# Designing a minibinder for a Halobacteriales galactosyltransferase domain protein

The target is a galactosyltransferase C-terminal domain-containing protein from Halobacteriales.

Target sequence: MVEISVIIPTTLSDDADVLSAARLAGDDFENYEVLIQREGGAAHARNVGIERARGEKLVFLDDDSVPCRGYLRVASVALDAYPAVAGRVFQPADAPFSDLDLPWYDQGDESKPTDMLPGCNMAIRREVLDDVGGFDAETFGWGHEESELAERIAEAYTIQYVPELVVEHTYVESFRHFLRKSYLLGRADVQWWRLDGKSRRWLVRQWFNTPIRGGTRLETARRVAQRAGWFAEILDGS

Starting binder sequence: DDNDTPEQIKKKINEALQRMGDALVQAVQDYLDKLKEQPDTDEVRQFYKNRVDKIVDISEKEFIKLEARLEKAQ

Predicted starting complex, target first:
Amino acid sequence: MVEISVIIPTTLSDDADVLSAARLAGDDFENYEVLIQREGGAAHARNVGIERARGEKLVFLDDDSVPCRGYLRVASVALDAYPAVAGRVFQPADAPFSDLDLPWYDQGDESKPTDMLPGCNMAIRREVLDDVGGFDAETFGWGHEESELAERIAEAYTIQYVPELVVEHTYVESFRHFLRKSYLLGRADVQWWRLDGKSRRWLVRQWFNTPIRGGTRLETARRVAQRAGWFAEILDGS
Amino acid sequence: DDNDTPEQIKKKINEALQRMGDALVQAVQDYLDKLKEQPDTDEVRQFYKNRVDKIVDISEKEFIKLEARLEKAQ
């Protein structure tokens, strides 16, 4: 009987390159399945995985998340206690830009309620997803799909941050990757504001009213790239 | 140039980011000014979308070169 279904969206063509799945295979937990999904963007792929999952406990990892030893046992216990769980994400010590502030990655040493789900390390009971629905792949191309789901979950359920549920994950591999991710997040911001009913006139005004400069080199780069994404998405949609 | 310290290269990157920010502000302002003269058509939006895409492309190429120099200097 499958207890845990691990859902891993990927664009990689070869399952052997899916690092997260390979690391789970060395674990001593047996009652699980791995669903590697390649359909559409990440939100759509995760939804296909939810539909195919046989387990009552669903774990979501990115294809390059490196789970800690005993990860699945920790996930199993955490989902016995809580309906939805945010894991802890560390960047490897040698990761590029490891000093970048990513508050949803490492929410501290103490277990606590949270409103943040890291897409690369989250676990949710099937019954919760049956109740609130899956990811909104129609609205979000990339980014914010997990935050929007977290918002719906939190209306009726506790999301618990569990610091023992650990993966290592590198946020970005290069400065180019960082700019691209920041740009895409900017487009996702506008997609979410439109879901929230904001007009194009409002979006342009928000653009002008939000500071663009200040902070460190990386903070400024993020803001500039993100603001380019805002404007590009404003102009693409109606 | 090849003789820059890591701190000097970081300053050049920050200045390039400021120039990118200034170009984006100007593009948004120009879009708003255009809308005072004509309706917000798909053609107007595509013109400014192309401008944003060009700003991003030019800036990305500059950042990649400067970041490579920073890596070498460290």

Every structure and outcome here comes from computer prediction, with no laboratory measurement.

## The faces of the two binder helices

Problem: The starting binder is our first working design. What does A27Q+R45F, one mutation in each helix, do to it?

Solution: Predicted affinity falls sharply. Binder A27 only grazes target F231, while binder R45 lies against target R200 and L235. Phenylalanine removes a positive charge near R200, but glutamine brings a larger, polar group toward an aromatic ring. The mutant cannot be placed reliably, so the cause stays open.

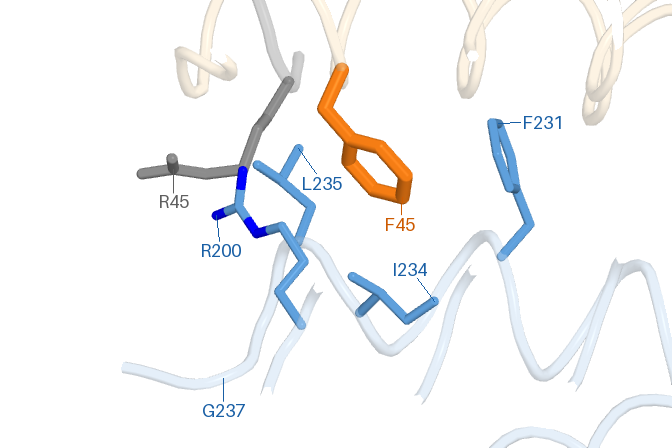
R45F near target R200, F231 and L235, with the old side chain gray, the new one orange and the target's residues blue. Throughout, dashed lines are the polar contacts of just the one model drawn; the discussion ignores those that don't recur across predictions.

Problem: How does L17F+Q29R, both in helix 1, fare?

Solution: Predicted binding is weaker. Binder L17 rests on target T220 and A221, and binder Q29 on target F208. A rigid ring may fit the first site poorly, or a charge may not suit the second, but the new contacts are uncertain.

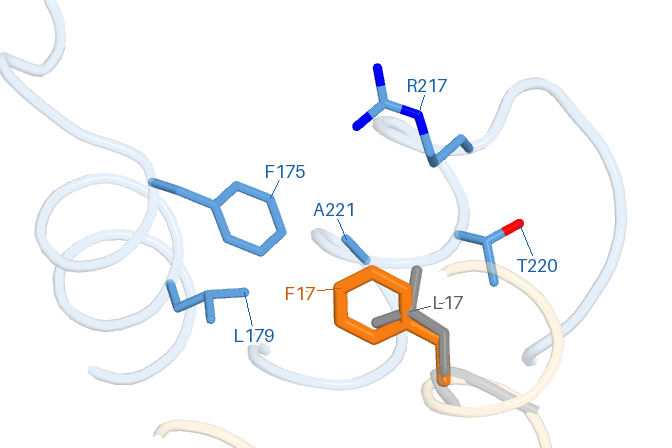
L17F beside target R217, T220 and A221.

Problem: What about V28L+L70D, in helix 1 and near the end of helix 2?

Solution: Predicted affinity decreases greatly, leaving no trustworthy model of the complex. Binder V28 nestles among target W207, F208 and F231, whereas binder L70 only brushes target R217. Leucine might crowd that aromatic cluster, though the aspartate could also destabilize its helix.

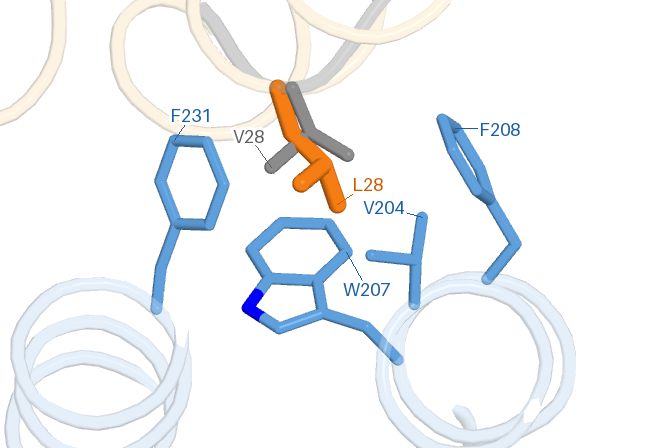
V28L, overlaid on the working design's pose, among target W207, F208 and F231.

Problem: What follows from A27Y+Q29M+V52L, spread over both helices?

Solution: Predicted binding is much weaker. Binder A27 and V52 both lie by target F231, and binder Q29 meets target F208. Enlarging two side chains around the same ring may overfill the space, although no reliable pose confirms this.

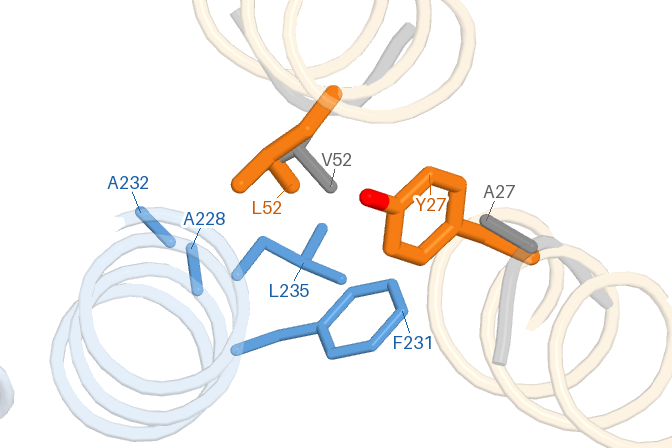
V52L and A27Y, overlaid on the working design's pose, near target F231, A232 and L235.

Problem: Y31W+K49Y puts a new aromatic side chain on each helix. What happens?

Solution: Predicted affinity falls, and the starting binder remains the working design. Binder Y31 covers target F231 and L235, while binder K49 touches L235 and forms a salt bridge with target D236. Tyrosine cannot keep that charge pair and tryptophan needs more room, but the mutant's placement is too uncertain to judge either effect.

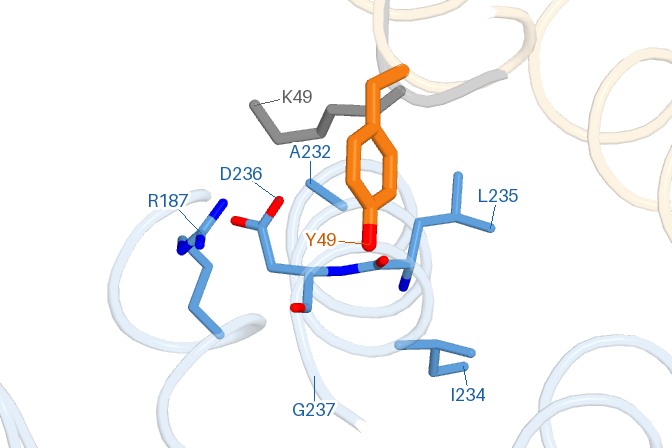
K49Y, overlaid on the working design's pose, near target R187, L235 and D236.

Problem: How does I13L+V25T+F63W, with two mutations in helix 1 and one in helix 2, compare?

Solution: Predicted affinity rises, and this becomes the working design. Binder L13 keeps isoleucine's contact with target R217. Where valine leaned on target W207, binder T25 hydrogen-bonds to it and touches target F208. Binder W63 retains target F175 and L179 and also reaches V224. These gains plausibly outweigh the loss of binder Q29's contact with F208 and binder E60's salt bridge with target R180, though no single mutation can take the credit.

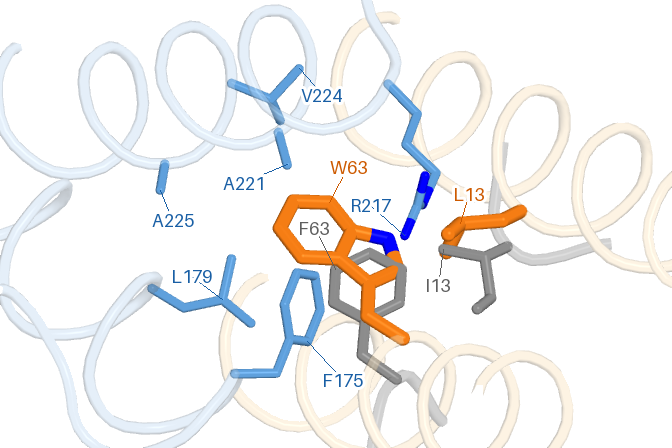
F63W and I13L with target F175, L179, R217 and V224.

## Helix 2 and the connecting loop

Problem: What does Y48R+E67M do from opposite ends of helix 2?

Solution: Predicted affinity falls steeply, and the mutant has no dependable pose. Binder Y48 sits on target L235, while binder E67 touches target F175 and forms a salt bridge with R217. Placing a charge by the leucine, losing that bridge, or both could be responsible.

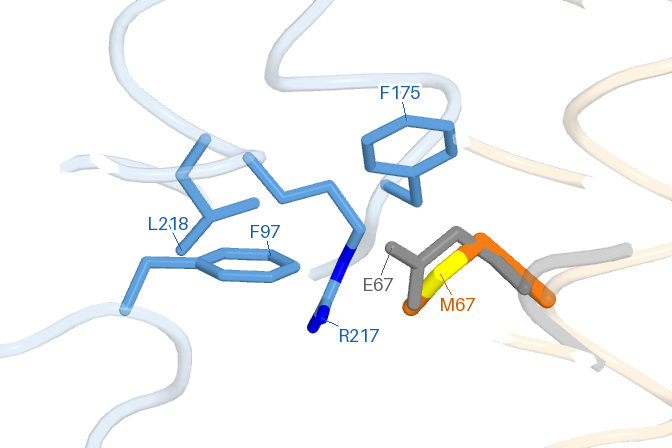
E67M near target F97, F175, R217 and L218.

Problem: And R45A+I64E, also in helix 2?

Solution: Predicted binding is far weaker. Despite their like charges, binder R45 rests against target R200, and it hydrogen-bonds to the backbone of target G237. Binder I64 lies along target R176. Alanine cannot make that side-chain bond and glutamate gives up hydrophobic surface, but without a credible pose these remain possible explanations only.

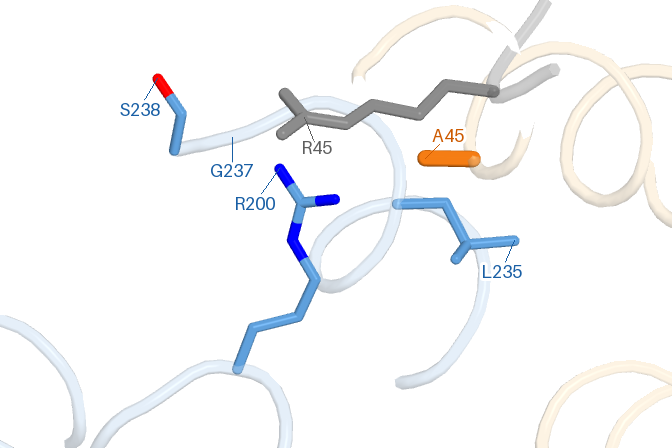
R45A beside target R200, L235 and G237.

Problem: What is the effect of D40F+R45N, in the loop and early in helix 2?

Solution: There is a large decrease in predicted affinity, and the new contacts are unresolved. Phenylalanine cannot preserve binder D40's salt bridge to target R200, and asparagine may be too short to reach target G237. All three mutants lacking binder R45 fare badly, which suggests it matters, although each carries another mutation.

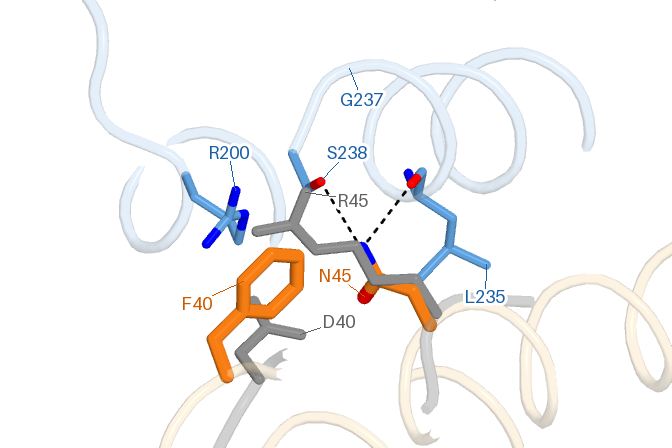
R45N and D40F near target R200, L235 and G237.

Problem: L13I+E60F restores the original isoleucine in helix 1 and replaces an acid in helix 2. Which way does the prediction go?

Solution: Predicted affinity increases greatly, giving a new working design. Binder residue 13 touches target R217 either way. Binder E60 lay against target R176 and L179, with a salt bridge to the arginine; F60 instead settles on target L179, Y183 and A225. Binder I64 also gains contact with L179. Covering this largely nonpolar patch with a ring probably repays the lost charge pair, though E60F is never tested alone.

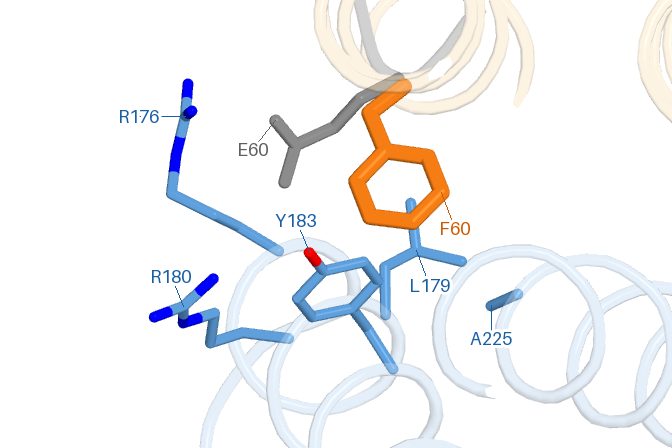
E60F among target R176, L179, Y183 and A225.

Problem: W63L+E67W moves the tryptophan one turn along helix 2. What results?

Solution: Predicted binding is stronger, and both mutations are carried forward. Binder L63 only skims target F175 and L179, giving up tryptophan's reach to target A221 and V224. Binder W67 loses glutamate's salt bridge but still touches target F175 and R217, and adds F97 and L218. Binder K10 and N14 also pick up R217, by packing and a hydrogen bond respectively. The broad ring at 67 seems to help make up for the smaller side chain at 63.

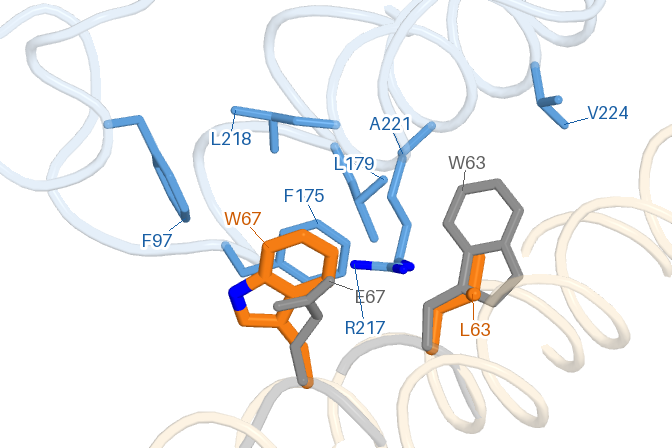
E67W and W63L with target F97, F175, L179, R217 and L218.

Problem: What do you expect from K49R+V52P, a turn apart in helix 2?

Solution: Predicted affinity is about the same, so the working design stays. Binder R49 keeps lysine's contacts and adds a salt bridge to target D236. Binder P52 retains target F231 and A232 and adds L235. Proline's tendency to strain a helix may offset these gains.

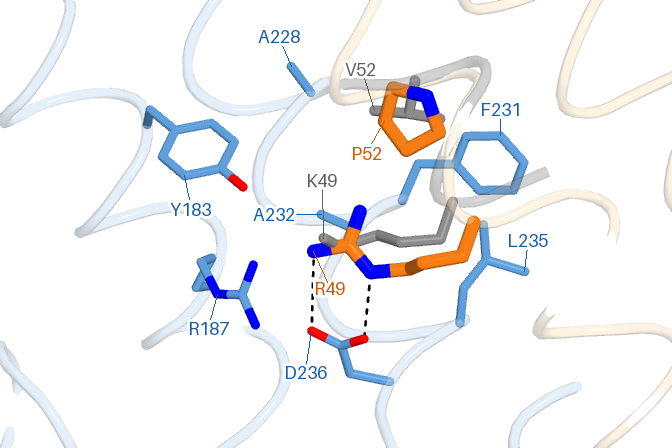
K49R and V52P near target F231, A232, L235 and D236.

## Helix 1 and its surroundings

Problem: How does the working design respond to K10H+L24W in helix 1?

Solution: Predicted affinity decreases. Binder H10 stays against target R217 and adds a hydrogen bond. Binder W24 keeps target W207 and A228 and reaches V224, while binder V52 loses target A232. The bulky ring may shift the helices, but the contacts alone do not explain the decline.

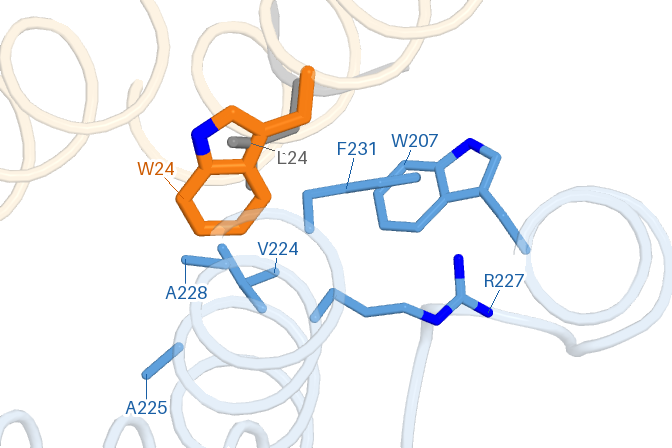
L24W among target W207, V224 and A228.

Problem: What about the adjacent pair I13V+N14R?

Solution: Predicted binding is essentially unchanged, and neither mutation is kept. Binder V13 still meets target R217. Binder R14 trades asparagine's hydrogen bond to R217 for packing between like charges, and binder W67 loses touch with that arginine. This edge appears to tolerate some rearrangement.

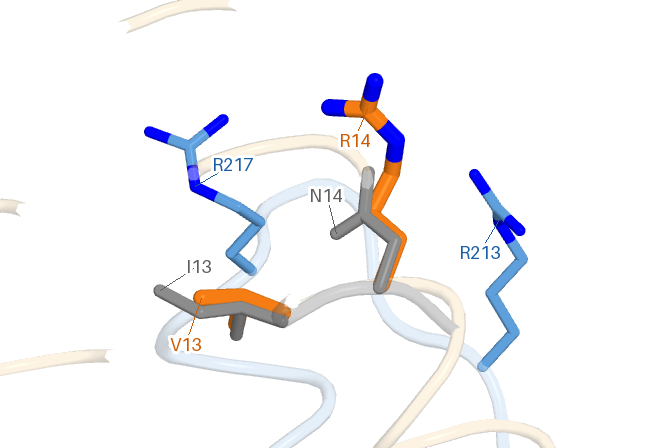
N14R and I13V beside target R213 and R217.

Problem: I13T+D40T places threonines in helix 1 and the loop. What happens?

Solution: Predicted affinity holds roughly steady, and the working design is retained. Binder T13 touches target R217 as isoleucine did. Binder T40 loses aspartate's salt bridge and hardly reaches target R200. That bridge therefore looks dispensable here, and its loss alone is unlikely to explain D40F+R45N.

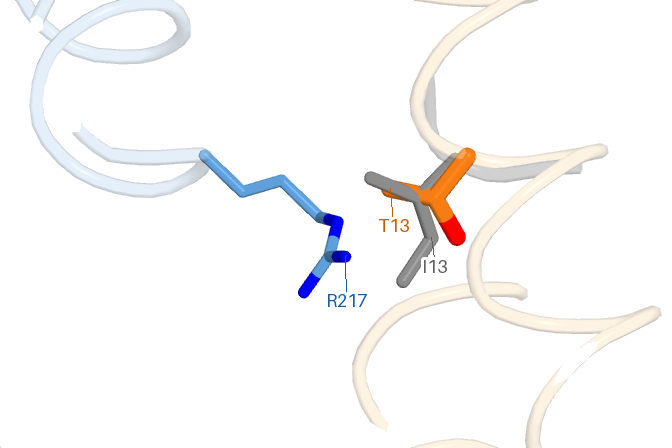
I13T beside target R217.

Problem: How does L17K+Y48F+I64E, across both helices, fare?

Solution: Predicted binding is much weaker. Binder K17 remains on target T220 and A221 and hydrogen-bonds to the R217 backbone, while binder F48 keeps target L235. Binder E64 gains a salt bridge with target R176 but loses L179. Nearby, binder I13 loses its contact with R217, and binder N14 and Q18 lose hydrogen bonds to target R217 and R213. Putting charges where hydrophobic side chains sat may cost more than the new polar bonds return.

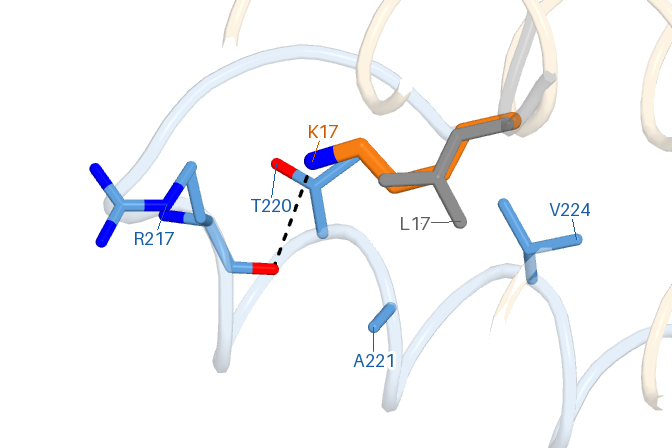
L17K near target R217, T220 and A221.

## The whole interface

The best design is the mutant made by W63L+E67W. It differs from the start by V25T+E60F+F63L+E67W, and its predicted affinity is far higher.

Final binder sequence: DDNDTPEQIKKKINEALQRMGDALTQAVQDYLDKLKEQPDTDEVRQFYKNRVDKIVDISFKELIKLWARLEKAQ

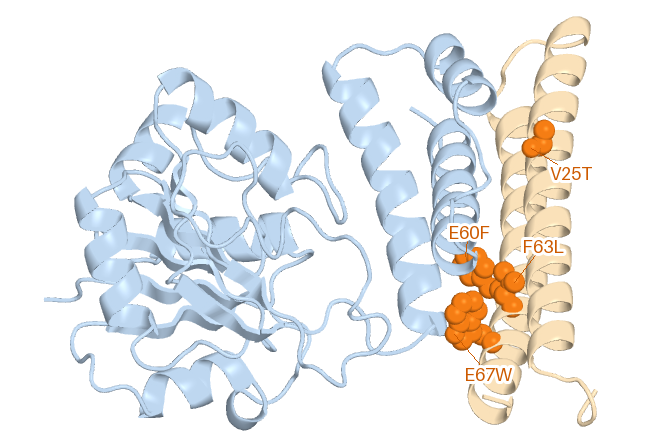
The final complex, with the target pale blue, the binder pale orange and side chains that differ from the start as orange spheres.

The predictions favor a long hydrophobic face with aromatic rings late in helix 2: binder F60 on target L179, Y183 and A225, and binder W67 on target F97, F175, R217 and L218. With those present, leucine suffices at binder position 63. Binder Y31 and Y48 cover target L235, while moderate nonpolar side chains at binder L17, M20, L24, V28, L32 and I64 complete the face. Keeping binder R45 also appears favored, whereas binder position 13 accepts several side chains.

The predictions disfavor mutants with extra bulk at binder positions 17, 24, 27 or 28, or charges at 17, 48 or 64, although each of these mutations comes with others. Despite the target's many arginines, well-fitted nonpolar packing appears to count for more than added salt bridges.